# Nanobody design review: a Bacteroidaceae HEAT repeat domain-containing protein

Target sequence: MISTIEEYIRLCDSDCRSDNRRTIVEELSHDVVSTILNHYPERLVWLAHNKRLPLEVLEILSNNETEDIRFTVAMTRRCNRKIFENLLLDKSESIRLILVRNKKL

Starting nanobody: DVQLVESGGGLVQPGGSLRLSCAASESTLKPGNMAWYRQGPGEQRELVAVISWVGETAYADSVKGRFTISRDNAKNMVYLLMSNLRPEDTAVYYCNRISSGPWGQGTQVTVSS

Co-folded model of the target and the binder:
């Protein structure tokens, strides 16, 4: 588990690929996720790649103004029905395309 | 001023194959969803294929089964293997993150008999 914002940022910004991968596969504490959501909008694309994010966080990110963030949520296999239905109505044709492909994959 | 360098385009006959390459900076690849786009004459740029940082892929229906996107994160490279090419695949091909510029100059693919 990654439990401090300082550790999360260090691992993301590291030149070491195994450090970067920890930010993708390990659970993030509620404090880390909340801090990124509220104070680090430039890191939201990276946050969206985390495979352990709570579904409520994925839902928040699926409504973000930034296409790349919403696209990252659409790429995950973790969309529940609510997130999927929201993204099917997305203004981005690319997001709608990827949703159909990822549900099968 | 060019942060992405596409290469590998050319003139091929229908049914032919090409492999496109994209050299990207590490900061572009991380945390990026990387994609190939194409733009035909007088058309809007369209998404062709996408690959996530973790290697998940998706394809436009028009290229499904013919094109394969891949990435080598250690070399900061993204590739598009194009097979069974058709005249309608003629376009300038661009590599980029999903929603961003700046765009490179692209690489021209021309499929003509």
């Amino acid at each position: 588990m990654i439990s401090t914002i300082e550790e999360y940022i260090r691992l993301c910004d590291s030149d070491c690929r195994s450090d970067n991968r920890r930010t993708i596969v390990e659970e993030l504490s509620h404090d880390v996720v909340s801090t990124i959501l509220n104070h680090y909008p430039e890191r939201l694309v990276w946050l969206a790649h985390n495979k352990r994010l709570p579904l409520e966080v994925l839902e928040i990110l699926s409504n973000n103004e930034t296409e790349d963030i919403r696209f990252t949520v659409a790429m995950t296999r973790r969309c529940n029905r609510k997130i999927f239905e929201n993204l099917l109505l997305d203004k981005s044709e690319s997001i709608r395309l990827i949703l159909v492909r990822n549900k099968k994959l | 001023d060019v942060q992405l360098v596409e290469s590998g385009g050319g003139l091929v006959q229908p049914g032919g194959s090409l492999r496109l390459s994209c050299a990207a900076s590490e900061s572009t690849l991380k945390p990026g969803n990387m994609a190939w786009y194409r733009q035909g004459p007088g058309e809007q740029r369209e998404l062709v294929a996408v690959i996530s940082w973790v290697g998940e892929t998706a394809y436009a229906d028009s290229v499904k089964g013919r094109f394969t996107i891949s990435r080598d994160n250690a070399k900061n490279m993204v590739y598009l293997l194009m097979s069974n090419l058709r005249p309608e695949d003629t376009a300038v091909y661009y590599c980029n993150r999903i929603s961003s510029g700046p765009w490179g100059q692209g690489t021209q693919v021309t499929v003509s008999s």

The site lay on a mostly helical surface of the HEAT repeat domain-containing protein. The binder's CDR1 met target Cys12, Ser14, Asn20, Val45 and Trp46, and also reached Asp68, Phe71 and Thr72. CDR2 covered target His49, Phe71, Met75, Ile98 and Arg101, while CDR3 met target Asp68 and Phe71. The binder's framework Leu47 rested against target Ser94 and Leu97.

All structures and binding effects here were computed, not measured. Residues are numbered sequentially along each chain, without an antibody numbering scheme. Every edit was made to the incumbent, the best binder so far.

## The loops around target His49, Asp68 and Phe71

The first design carried Y59L/S99L. Binder Tyr59 had grazed target Leu97, and binder Ser99 had brushed target Glu67 and Asp68. The variant was expected to show weaker binding than the incumbent. Leu99 settled against target Glu67, but Leu59 found no lasting partner, and binder Ala58 left target Arg101. A greasy side chain beside acidic residues may have been a poor trade.

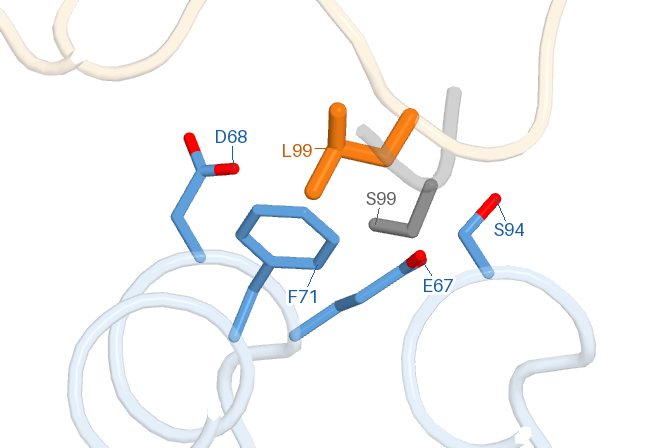
S99L near target Glu67, Asp68 and Phe71, with the old binder laid onto the new pose, the old side chain gray, the new one orange and target residues blue. The close-ups each come from a single predicted structure, whose polar contacts are dashed; the discussion ignores those that don't recur across predictions.

P31A/W53N/R97A changed a proline lying against target Val45 and Trp46, a tryptophan against His49, and an arginine paired with Asp68. Predicted affinity decreased relative to the incumbent. Asn53 touched target Trp46 and hydrogen-bonded to His49, but Ala31 made only glancing contact and the salt bridge disappeared. Binder Lys30 also lost its bonds to the target backbone. Removing the acid's charge partner was a plausible cost, though not an isolated one.

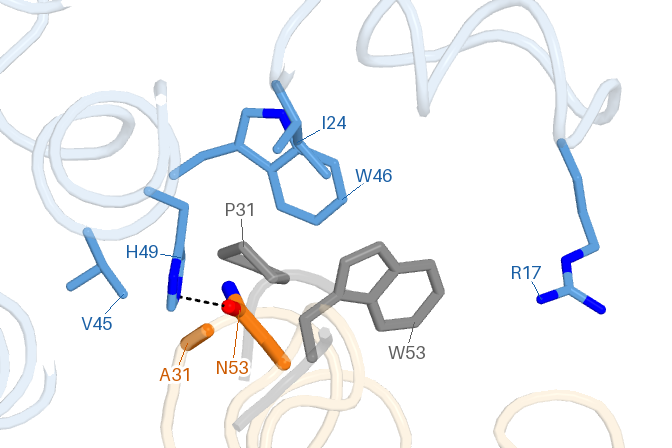
W53N and P31A beside target Val45, Trp46 and His49.

In E26D/V50D/I98V, the old glutamate had sat near the like charge of target Asp15, while binder Val50 and Ile98 had both touched target Phe71. Against the incumbent, these edits were predicted to leave a poorer binder. The pose shifted, with Asp26 clear of the target and Val98 still on Phe71. Asp50 formed a salt bridge with target Arg101 but lay against target Met75 and Ile98, nonpolar neighbours that probably suited a carboxylate badly.

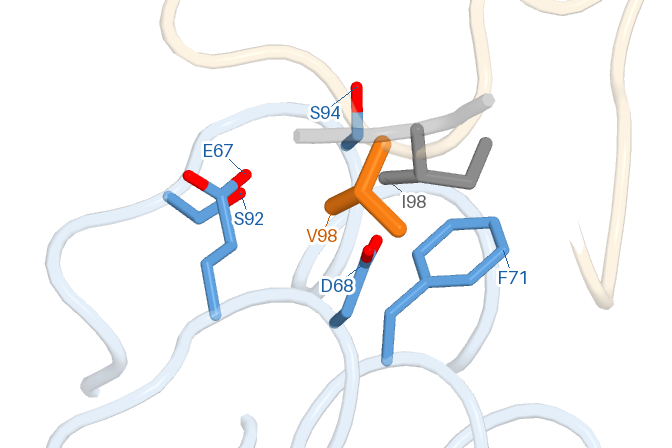
I98V near target Glu67, Asp68 and Phe71.

A58P/Y59H replaced the alanine resting on target Ile98 and Arg101 and the tyrosine skimming target Leu97. The binder bearing them was modelled to stick less well than the incumbent. Pro58 moved onto target Met75, His59 held no stable contact, and binder Lys30 lost its bonds to the target backbone. Proline's restricted backbone may have contributed to the accompanying change of pose.

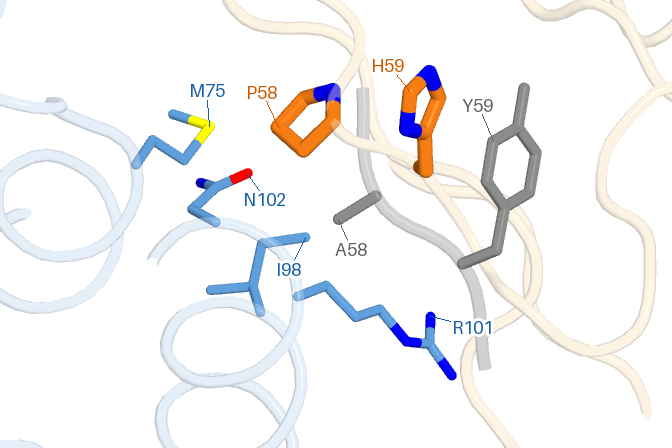
A58P and Y59H with target Met75, Ile98 and Arg101.

W53E/I98W altered side chains that had leaned on target His49 and Phe71, respectively. The variant was expected to bind on par with the incumbent, which stayed. In a shifted pose, Glu53 paired with target Arg17, and Trp98 spread across target Val45, His49 and Asp68. The new salt bridge and ring may have compensated for the lost packing.

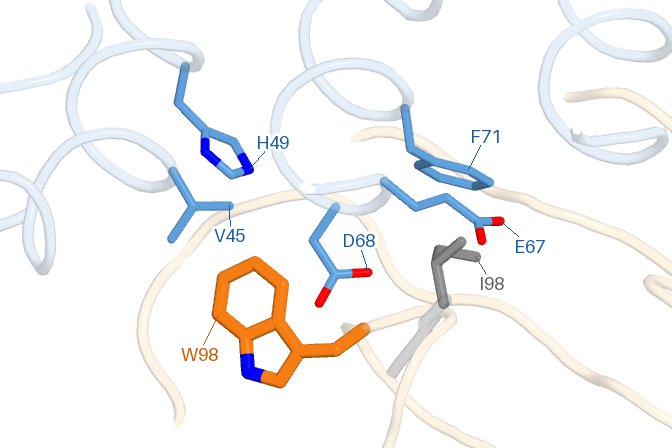
I98W among target Val45, His49, Asp68 and Phe71.

## CDR2 and target Met75

T57S/A58V changed a threonine at the edge of target Met75 and the alanine against target Ile98 and Arg101. Computed affinity was maintained, and the incumbent was kept. Val58 retained the alanine's partners, Ser57 made no persistent contact, and binder Pro31 left target Val45. Position 58 apparently had room for a little more bulk, without clear benefit.

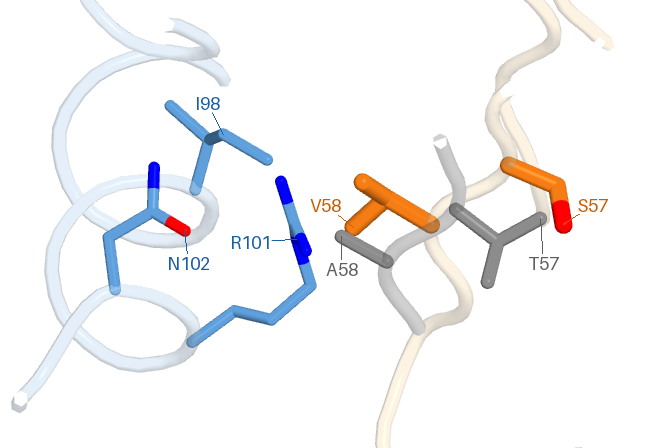
A58V and T57S near target Ile98, Arg101 and Asn102.

S52T/S99G replaced one serine lying against target Met75 and another brushing Glu67 and Asp68. The pair was predicted to make a better binder and became the incumbent. Thr52 stayed on target Met75, Gly99 only grazed Glu67, and binder Ala58 left target Ile98 and Arg101. Threonine's extra methyl may have suited the methionine, or glycine may have relaxed CDR3, but the contacts did not explain the gain.

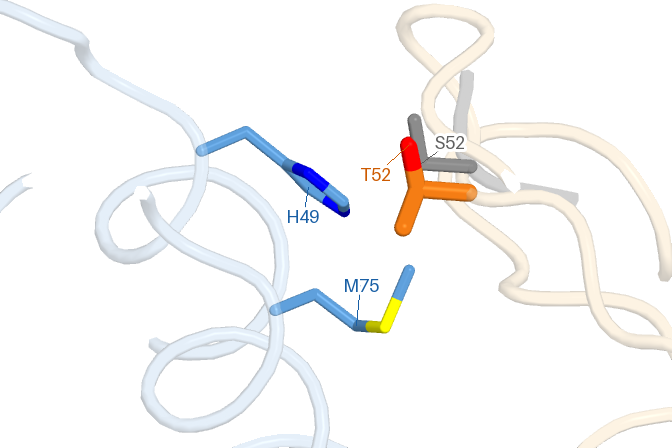
S52T beside target His49 and Met75.

## CDR1 and CDR2 along target Trp46, His49 and Met75

Next came T28I/K30R/P31G. Binder Thr28 had no regular partner, while Lys30 touched target Trp46 and hydrogen-bonded to Asn20 and the Ser14 backbone. Binder Pro31 lay on target Val45 and Trp46, its backbone now bonded to His49. The edited binder was predicted to stick better than the incumbent, and all three edits were carried forward.

Arg30 kept target Trp46 and bonded to the Cys12 backbone, Gly31 kept the His49 bond, and Ile28 remained unengaged. Binder Val54 gained contact with target His49. Arginine's reach and glycine's freedom may together have seated the loops better.

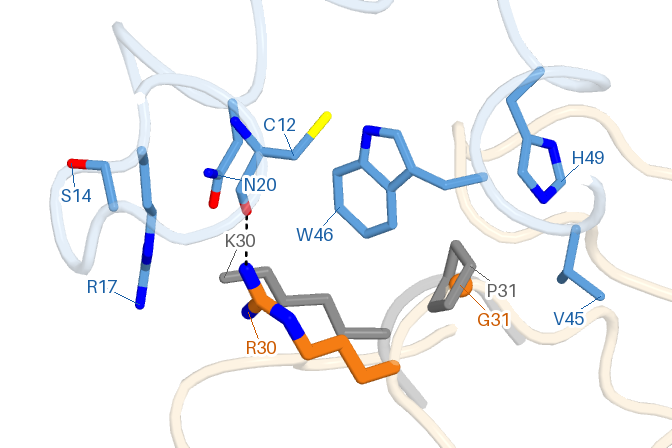
K30R and P31G with target Cys12, Ser14, Asn20, Trp46 and His49.

G31S/Y59L changed residues whose backbones bonded to target His49 and Arg101, respectively. The variant was expected to show far weaker binding than the incumbent. Those bonds gave way to faint contacts. Binder Arg30 left target Trp46, and binder Trp53 and Val54 left His49, with the tryptophan moving to target Asn20 and Ile24. Even a small side chain at 31 may have disturbed this arrangement, although Y59L could have shared the blame.

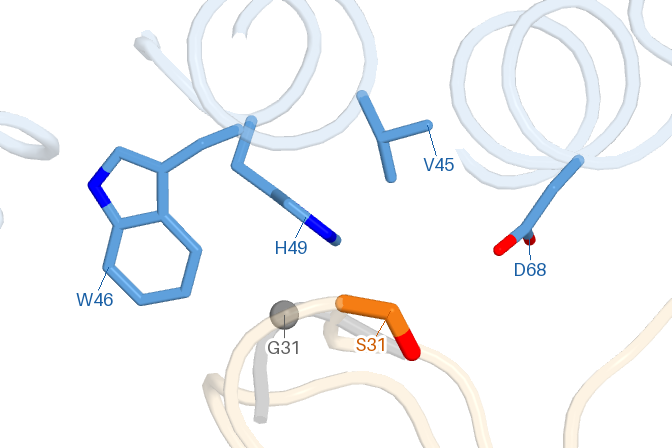
G31S near target Val45, Trp46, His49 and Asp68.

L29F/E56D involved a leucine with no settled contact and a glutamate just reaching target Met75. Predicted affinity held level, and the incumbent remained. Phe29 likewise found no partner, and Asp56 still only skimmed the methionine. Both positions seemed peripheral enough to accept similar chemistry.

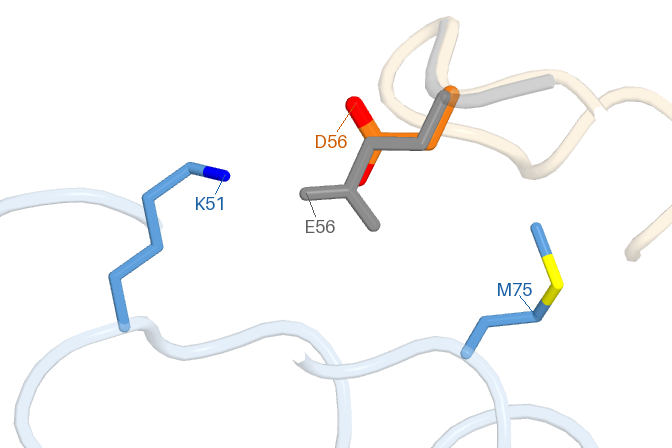
E56D beside target Lys51 and Met75.

R30S/W53H shortened the arginine that engaged target Cys12 and Trp46 and the tryptophan that covered Trp46 and His49. Against the incumbent, this was predicted to leave a much poorer binder. No reliable pose emerged, so new contacts could not be assigned. Shrinking both partners of target Trp46 probably removed too much packing surface.

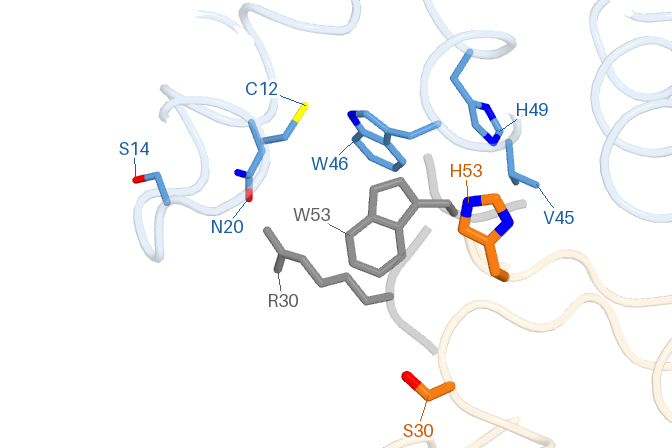
W53H and R30S with target Cys12, Trp46 and His49.

G32L/E56M replaced residues that had lightly touched target Asp68 and Met75, respectively. The resulting binder was modelled to stick far worse than the incumbent. Met56 nestled against target Met75, but Leu32 added nothing. The bond from binder Gly31 to target His49 was lost, as were binder Asn33's packing against Phe71 and binder Arg97's salt bridge to Asp68. Losses on either side of position 32 suggested that leucine had distorted CDR1.

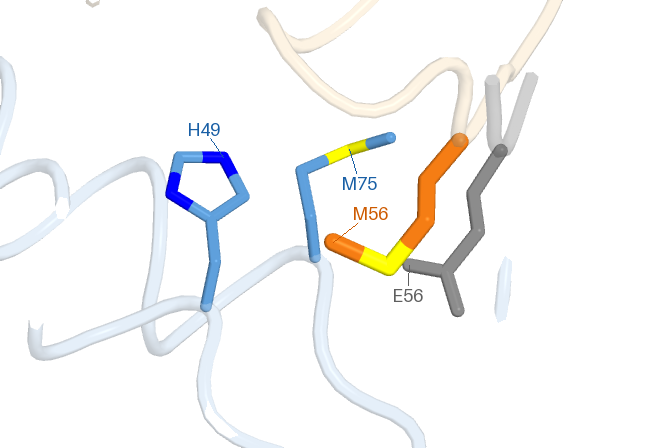
E56M near target His49 and Met75.

## Target Asp68, Thr72 and their surroundings

In N33Y/E56W/A58F, the old asparagine had hydrogen-bonded to target Asp68 and Thr72 while lying against Phe71. Binder Glu56 had grazed target Met75, on which binder Ala58 now rested. The variant was expected to bind far more weakly than the incumbent. It could not be placed on the target with confidence. Three large rings may have crowded the interface, with tyrosine unable to reproduce asparagine's close polar fit.

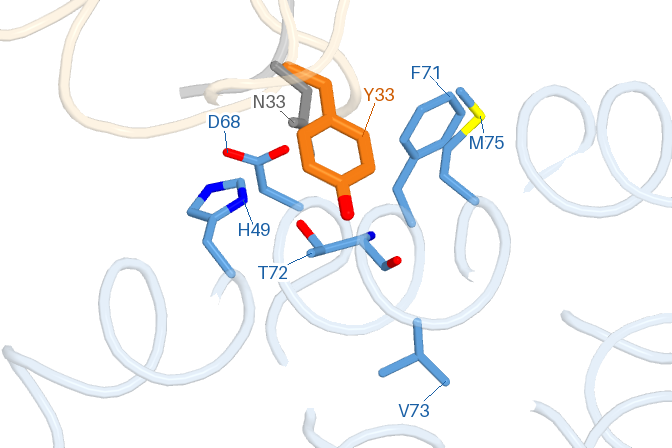
N33Y laid onto the earlier design's pose, near target Asp68, Phe71 and Thr72.

N33S/Y59P/I98L changed that same asparagine, the tyrosine whose backbone bonded to target Arg101, and the isoleucine spanning target Glu67, Asp68 and Phe71. Computed affinity fell sharply from the incumbent's. Ser33 still bonded to target Asp68 but lost Thr72 and Phe71. Pro59 kept its backbone bond, and Leu98 lost target Asp68. Binder Arg30 and Gly31 also released target Trp46 and His49, suggesting that the shorter serine anchored CDR1 less well.

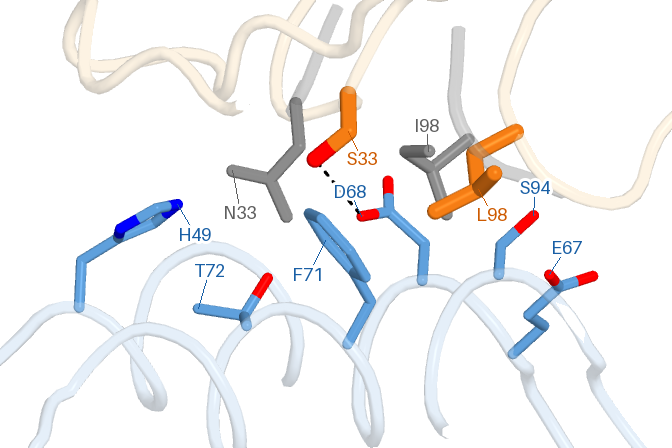
N33S and I98L with target Glu67, Asp68, Phe71 and Thr72.

G31K/E56Q/I98M replaced the glycine bonded to target His49, the glutamate bordering Met75, and the isoleucine across Glu67, Asp68 and Phe71. The edits were predicted to leave a far poorer binder than the incumbent. Lys31 reached target Cys12 and Trp46 and paired with Asp13, but approached the like charge of Arg43. Gln56 bonded to the target Met75 backbone, and Met98 kept only Phe71. Binder positions 31 and 53 both lost target His49, which the new polar contacts apparently could not offset.

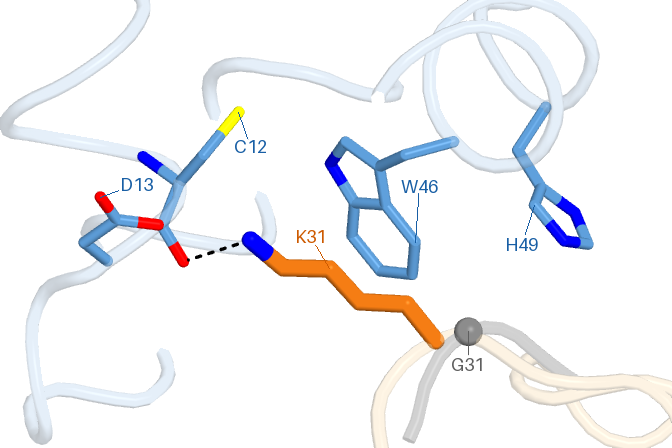
G31K among target Cys12, Asp13, Trp46 and His49.

N33D/Y59F altered the asparagine bonded to target Asp68 and Thr72 and the tyrosine whose backbone held Arg101. This binder was predicted to stick much worse than the incumbent. Asp33 bonded to target His49 and Thr72 and stayed on Phe71, but lost Asp68. The backbone bonds from binder positions 31 and 59 also disappeared. Repulsion between the new carboxylate and target Asp68 was a likely cause.

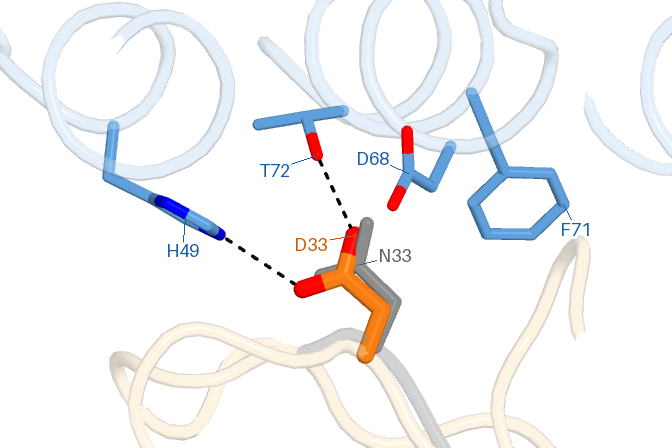
N33D beside target His49, Asp68, Phe71 and Thr72.

## The whole interface

The best design carried T28I/K30R/P31G/S52T/S99G. It had a confidently modelled interface and was predicted to bind far better than the starting nanobody.

Final sequence: DVQLVESGGGLVQPGGSLRLSCAASESILRGGNMAWYRQGPGEQRELVAVITWVGETAYADSVKGRFTISRDNAKNMVYLLMSNLRPEDTAVYYCNRIGSGPWGQGTQVTVSS

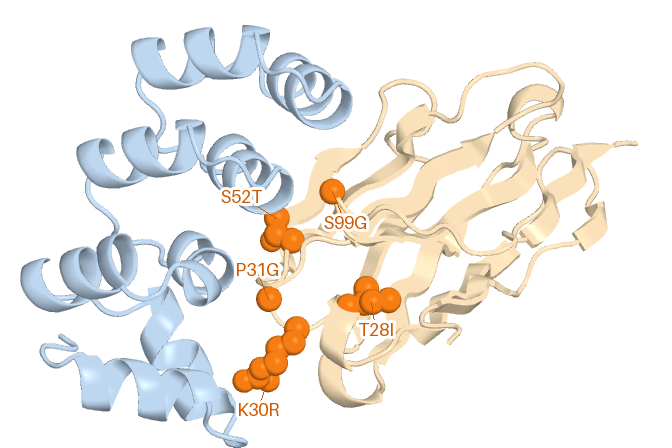
The final complex, with the target pale blue, the binder pale orange and side chains that differ from the start as orange spheres.

The predictions favored a compact, neutral amide at binder position 33, bonded to target Asp68 and Thr72, with binder Arg97 supplying the acid's charge partner. Around target Trp46 and His49, they favored a long, basic Arg30, a minimal Gly31, an aromatic Trp53 and a nonpolar Val54. Target Phe71 and Met75 were suited by the modest, largely nonpolar surfaces of binder Val50, Thr52, Ala58 and Ile98. Binder Tyr59 was worth keeping, since every design that replaced it fared worse, although its final contact used only its backbone.

The predictions disfavored changing binder Asn33, adding bulk at Gly31 or Gly32, placing an acid at 50, and shrinking 30 and 53 together. Because edits always came in groups, these preferences remained inferences. The most consistent warning concerned the backbone bond from binder position 31 to target His49, which was missing from every far weaker design that still had a reliable pose.